Student: The target is the medium/long-chain acyl-CoA thioesterase YigI: MNFKPKFSDFKQKVEASFHRQKFMELINAKLVDVKPGYCEIQIPYNASLTQQHGFFHAGIISTIADNAAGYAAFSLMEEHSSVLTVEFKLNLMSPGDGDLLIGKANVLKNGKTLTICRSEVFIRKNGKEKLCAASQTTLIELKNKPDK

The starting minibinder is: GNSEEFFRLLQQLVRELMRLIEEAFEGGISSAEFERRFKEIVERFASQSDLDEDDKELMYEVVEDLLDFAYEDKGMDEDLYEDLMEFLKIIFGR

Folding the sequences together gives this model.
Amino acid sequence: MNFKPKFSDFKQKVEASFHRQKFMELINAKLVDVKPGYCEIQIPYNASLTQQHGFFHAGIISTIADNAAGYAAFSLMEEHSSVLTVEFKLNLMSPGDGDLLIGKANVLKNGKTLTICRSEVFIRKNGKEKLCAASQTTLIELKNKPDK
Amino acid sequence: GNSEEFFRLLQQLVRELMRLIEEAFEGGISSAEFERRFKEIVERFASQSDLDEDDKELMYEVVEDLLDFAYEDKGMDEDLYEDLMEFLKIIFGR
Repeated sequence: MNFKPKFSDFKQKVEASFHRQKFMELINAKLVDVKPGYCEIQIPYNASLTQQHGFFHAGIISTIADNAAGYAAFSLMEEHSSVLTVEFKLNLMSPGDGDLLIGKANVLKNGKTLTICRSEVFIRKNGKEKLCAASQTTLIELKNKPDK
Repeated sequence: GNSEEFFRLLQQLVRELMRLIEEAFEGGISSAEFERRFKEIVERFASQSDLDEDDKELMYEVVEDLLDFAYEDKGMDEDLYEDLMEFLKIIFGR
């Protein structure tokens, strides 16, 4: 899909928004790539982000899926818009057992007001990547309600 | 304008309609049952008091986007899509 962003400096807008989130800093999330209607975030393994068996906590998996979708949608929105997640569904498909969590989101539908995204979350272990979760997110554009 | 109360209403509308769309795609409710439930949901939300013209415009756009999603991405029947789009235009005075 070849989406056209409404704001030419969409990449800088997304980067600024991402770095304003203290939670992204707390979990050591990295914004890896932003394209029109696409976003990739990565979170390196840390024992503080794990559940009782040492795998990535489902909360972290859901966070990376939701944030990647939000920024994929945000990349297409007007300069002075903000984005609100309206609905989010997550399917956990295999354990988050690895050294790197990779969230990739693509816009499926770029409507006048709603954006619908698919996120795929991969876990990397010993150089191999495996799909561990997938989600669908519905987001609403809040025009003239700036992100900051 | 669009108040915080209106945005909460809009979120509820989106949640109900998206749930219905997913049920149709996965579980196979009939086209007739989908149409009946879709109309009931839209009529209920569109009839809320204190909706100004900006609220109605945004609500229309949201439902239109969801119908387009159901048709383009979920494979909704074209005749059903056209019937529901006409219904939507009538409900919102378009």

All structures and binding outcomes here are computed predictions, not measurements.

What does M59L do?

Tutor: Met59, on the binder's helix 3, has no lasting contact with the target, and predicted binding is unchanged. Leucine makes none either, which probably explains the tolerance. The starting design remains our reference, the best so far.

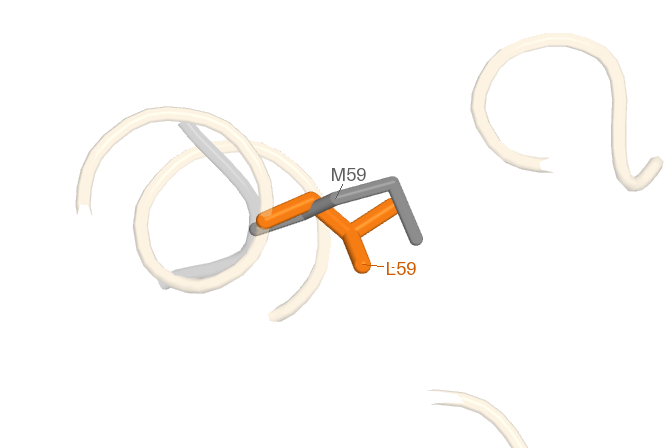
M59L is shown with the old side chain gray and the new one orange, with no target residue (blue in other close-ups) near enough to draw. Only one of the repeated predictions is pictured each time, with dashes for its possible hydrogen bonds; the text follows the consensus of the predictions, so the two can differ.

Student: What about M18T/V62R? Met18 on helix 1 rests against target Glu87 and Ile116, and Val62 on helix 3 against Leu114.

Tutor: This variant is predicted to bind far worse, and no reliable pose emerges. Shortening one greasy side chain and charging another may disrupt packing, but neither swap can be blamed alone.

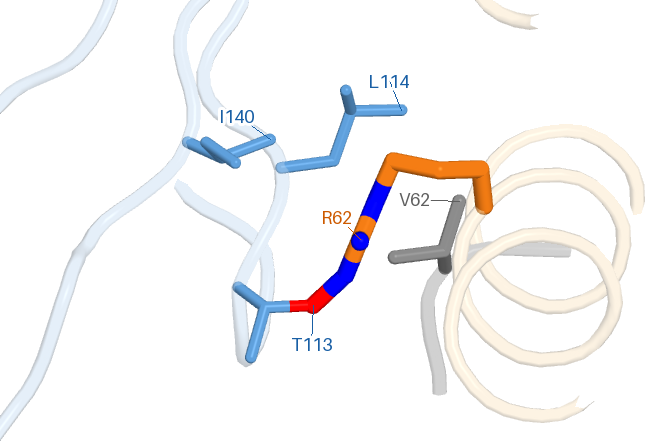
V62R is shown with target Thr113, Leu114 and Ile140.

Student: And V14L? Val14 on helix 1 meets Val86 and Thr138 in the target's strands.

Tutor: Predicted binding is reduced. Leucine keeps Val86 but trades Thr138 for target Leu114, suggesting that its extra length fits poorly.

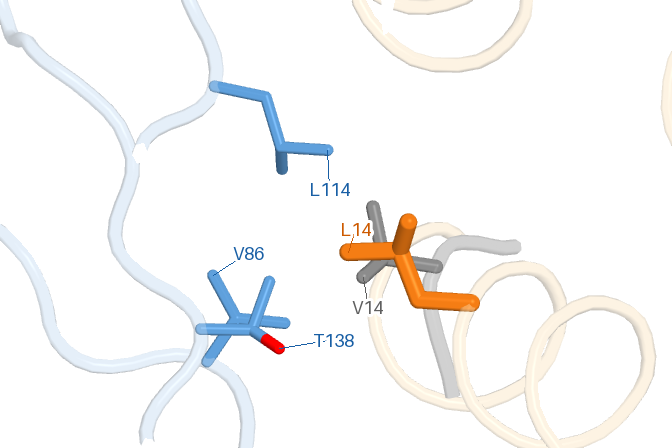
V14L is shown with target Val86, Leu114 and Thr138.

Student: What if that valine becomes methionine, V14M?

Tutor: That is predicted to weaken binding greatly. Methionine reaches target Val86, Leu114, Thr138 and Ile140, but touching more need not mean fitting better: it may crowd a space sized for valine.

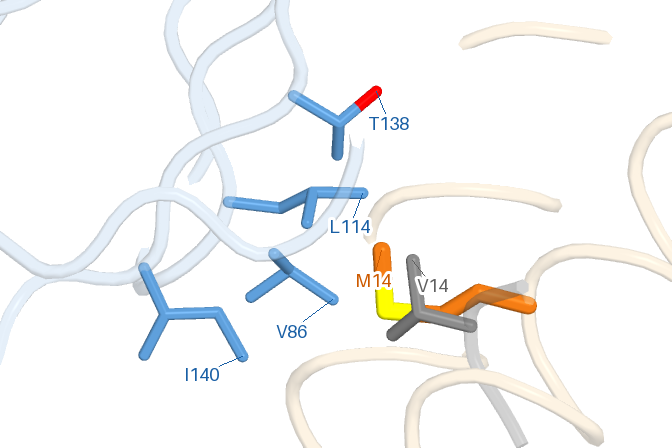
V14M appears among target Val86, Leu114, Thr138 and Ile140.

Student: How does L10I/L58V fare? Leu10 on helix 1 lies against target Ile140, and Leu58 on helix 3 against Thr113.

Tutor: It is predicted to bind better and becomes the reference. Ile10 only grazes target Val86 and Ile140, and Val58 grazes Thr113 and Ile140. Binder Gln11 gains a hydrogen bond to the Val86 backbone, while binder Phe7 leaves target Leu142. The helices may settle more comfortably, though the two swaps' contributions cannot be separated.

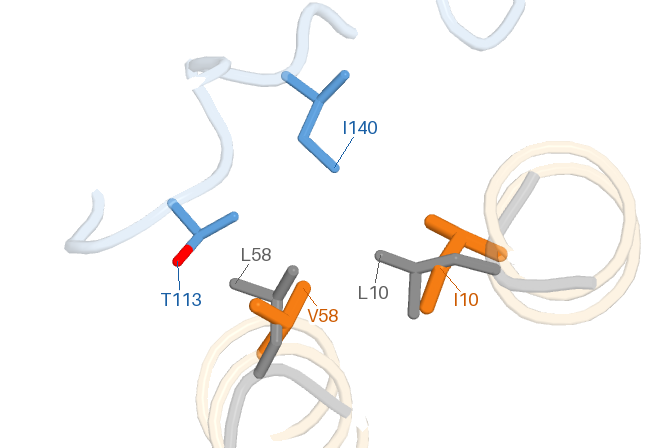
L10I/L58V is shown with target Thr113 and Ile140.

Student: What about E61R? Glu61 on helix 3 hydrogen-bonds to Thr113 in a target loop.

Tutor: The variant is predicted to bind more weakly. Arginine merely brushes Thr113, losing the hydrogen bond, and its positive charge may be unwelcome near target Lys112.

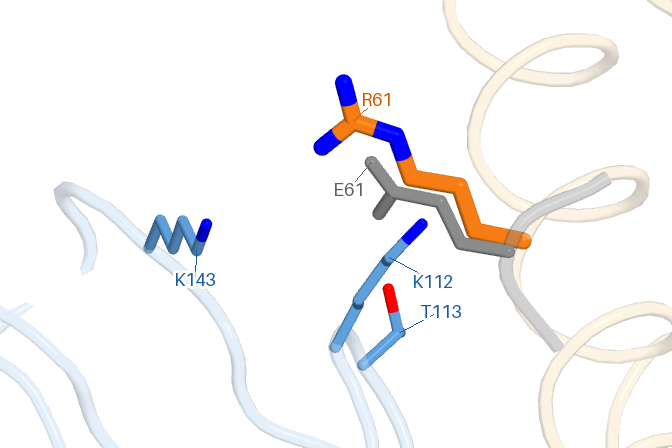
E61R appears with target Lys112, Thr113 and Lys143.

Student: And L66S, where helix 3's leucine sits against target Leu114?

Tutor: Predicted binding is sharply reduced. Serine hardly reaches Leu114 and is probably too small and polar to cover it. Helix 1 contacts change too: binder Phe7 trades target Leu84 and Ile140 for Leu142, and binder Gln11 loses its bond to Val86.

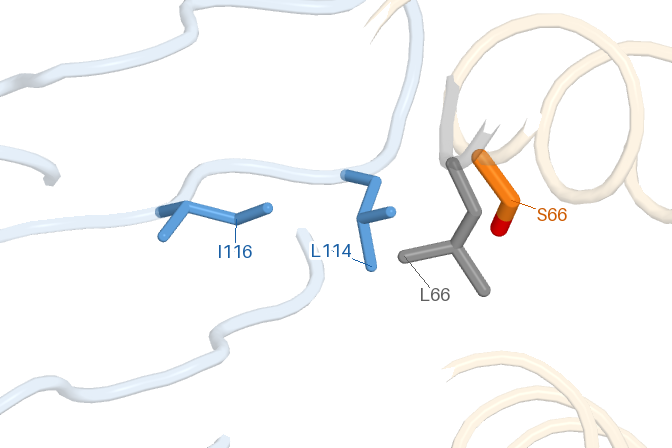
L66S is shown beside target Leu114 and Ile116.

Student: Glu64 on helix 3 forms a salt bridge with target Lys112. What does E64Q do?

Tutor: It is predicted to be harmless, and the reference stays. Glutamine hydrogen-bonds to Lys112, perhaps compensating. A salt bridge between binder Glu22 and target Lys89 also disappears without evident cost.

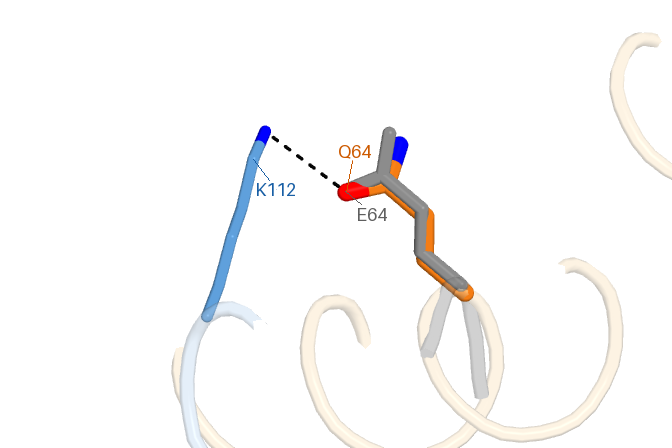
E64Q is shown with target Lys112.

Student: What about D65H? Asp65 on helix 3 nestles against target Gly111, Lys112 and Leu114, and hydrogen-bonds to the backbone of Lys112, Thr113 and Leu114.

Tutor: This variant is predicted to bind far more weakly and cannot be placed with confidence. Aspartate's compact carboxylate suits a loop's backbone NH groups, an arrangement that a bulky histidine ring probably cannot reproduce.

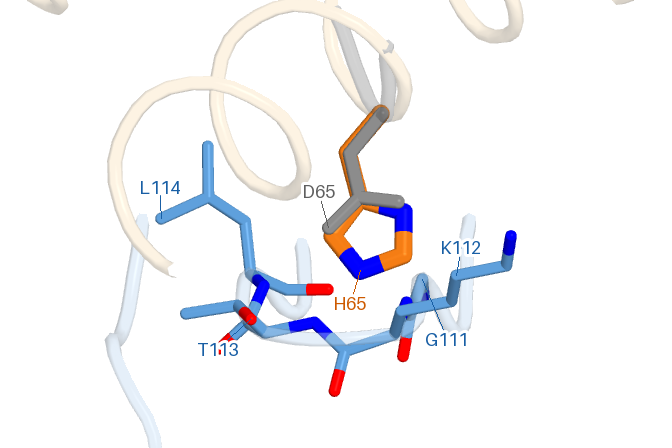
The D65H variant is laid onto the reference pose, beside target Gly111, Lys112, Thr113 and Leu114.

Student: And D65S, putting a smaller residue at that same loop?

Tutor: It too is predicted to be very harmful. The binder adopts a different pose, with Ser65 touching target Thr113 and bonding to it through its own backbone. Since larger and smaller replacements both suffer, aspartate's charge and shape likely anchor the helix.

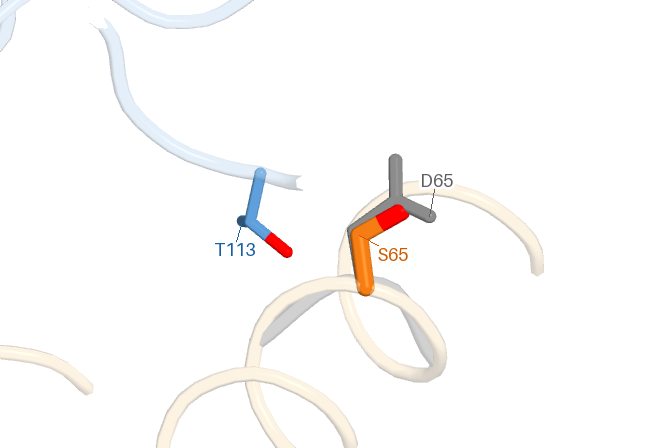
D65S is shown near target Thr113, with the old binder laid onto the new pose.

Student: What does V14I do? In the current reference, Val14 touches target Val86, Glu87 and Thr138.

Tutor: The variant is predicted to bind worse. Isoleucine keeps Val86, loses the others and meets target Leu114. It branches like valine, so size is the likely problem, as with leucine and methionine.

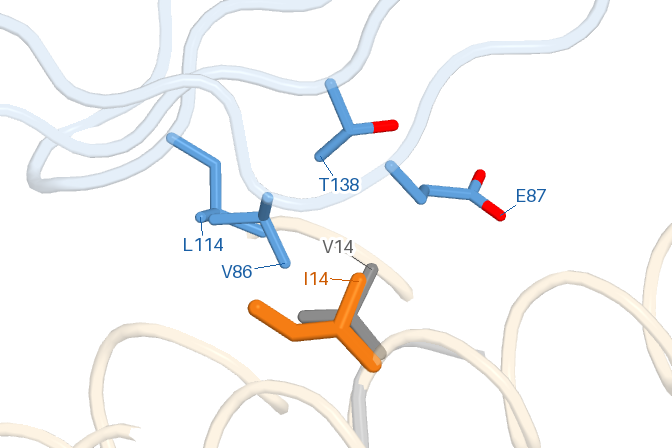
V14I appears with target Val86, Glu87, Leu114 and Thr138.

Student: And R15T? Arg15 on helix 1 only skims target Glu87.

Tutor: Predicted binding is improved, so Thr15 joins the reference. Threonine also just skims Glu87, and the contacts don't explain the gain.

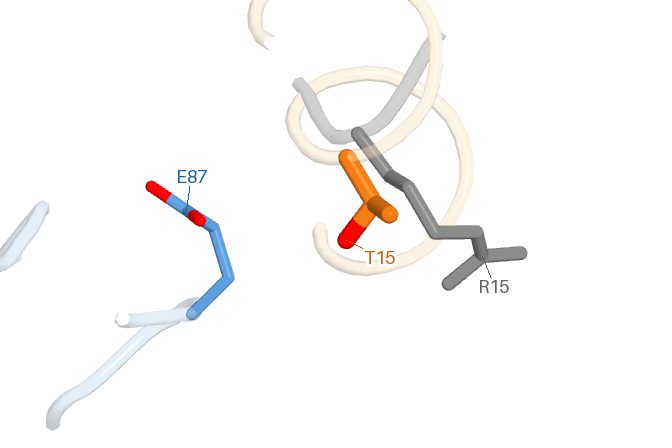
R15T is shown beside target Glu87.

Student: How about D73V? Asp73 on helix 3 lightly touches target Leu108 and Lys109.

Tutor: This swap is predicted to strengthen binding and is carried forward. Valine's contact with both is similarly faint, and binder Phe7 loses contact with target Val86. A nonpolar side chain may suit Leu108's surroundings, but the contacts offer no clear reason.

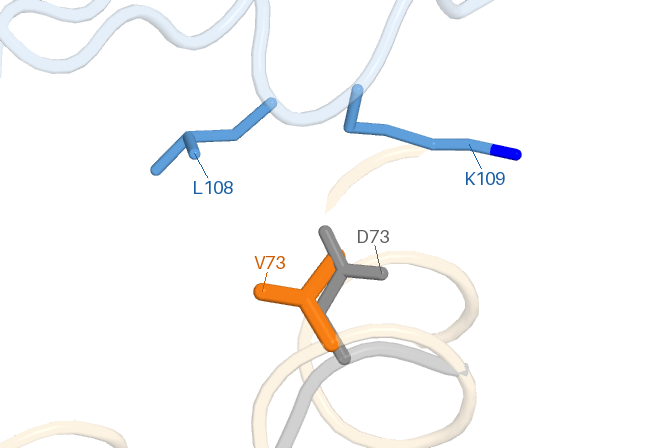
D73V is shown with target Leu108 and Lys109.

Student: What about D50G, at a binder loop position with no persistent target contact?

Tutor: Predicted binding is about the same, so the reference keeps Asp50. Glycine doesn't engage the target either, which is presumably why it matters little.

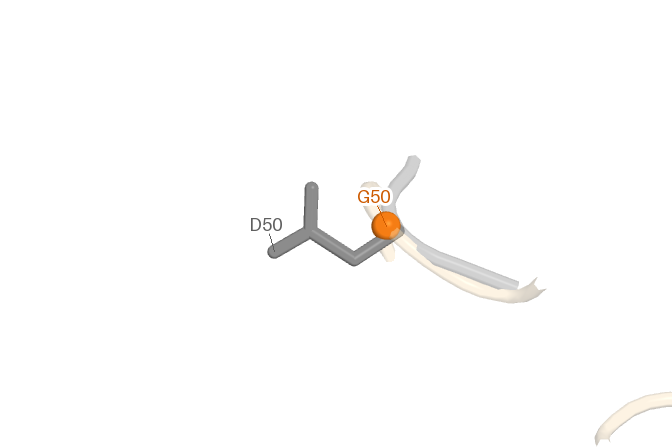
D50G is shown with no target residue near enough to draw.

Student: And E64Q on this newer reference, where Glu64 still pairs with target Lys112?

Tutor: Again predicted binding is unchanged, and Glu64 stays. This time glutamine has no stable target contact, while binder Glu61 comes to rest against Lys112. The salt bridge therefore seems dispensable even without a hydrogen bond to replace it.

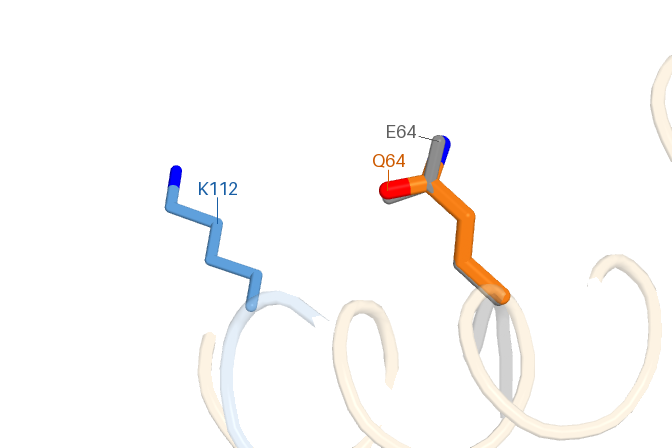
E64Q on the newer reference is shown with target Lys112.

Student: Which design is best overall?

Tutor: The one carrying L10I/R15T/L58V/D73V, which has a confidently modelled interface and is predicted to bind far more tightly than the start: GNSEEFFRLIQQLVTELMRLIEEAFEGGISSAEFERRFKEIVERFASQSDLDEDDKEVMYEVVEDLLDFAYEVKGMDEDLYEDLMEFLKIIFGR

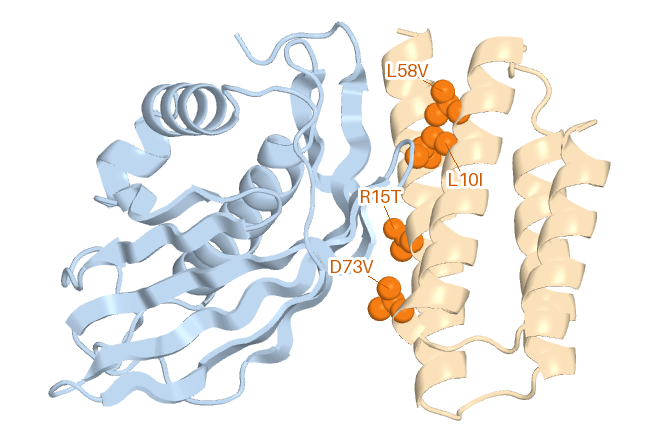
The final complex is shown with the target pale blue, the binder pale orange and side chains that differ from the start as orange spheres.

Student: So what does this target want from a binder?

Tutor: The predictions favor nonpolar packing across its strands, with a polar anchor at its loop. On helix 3, that means aspartate at 65 for the backbone of target Lys112 to Leu114, glutamate at 61 for Thr113, and hydrophobic Leu66, alongside Val62, covering Leu114. On helix 1, they favor compact valine at 14 against target Val86 and Thr138.

Binder Phe7, Met18 and Phe69 extend the packing, while Gln11, Glu22 and Glu72 make polar links to target Val86, Gln136 and Lys109 respectively, though no variant changes any of these alone.

The predicted gains come from the interface's fringe: Ile10 with Val58, Thr15 and Val73. Binder positions 50, 59 and 64 tolerate the swaps tried. The predictions argue against enlarging Val14, replacing Asp65, putting arginine at 61 or serine at 66, and combining Thr18 with Arg62.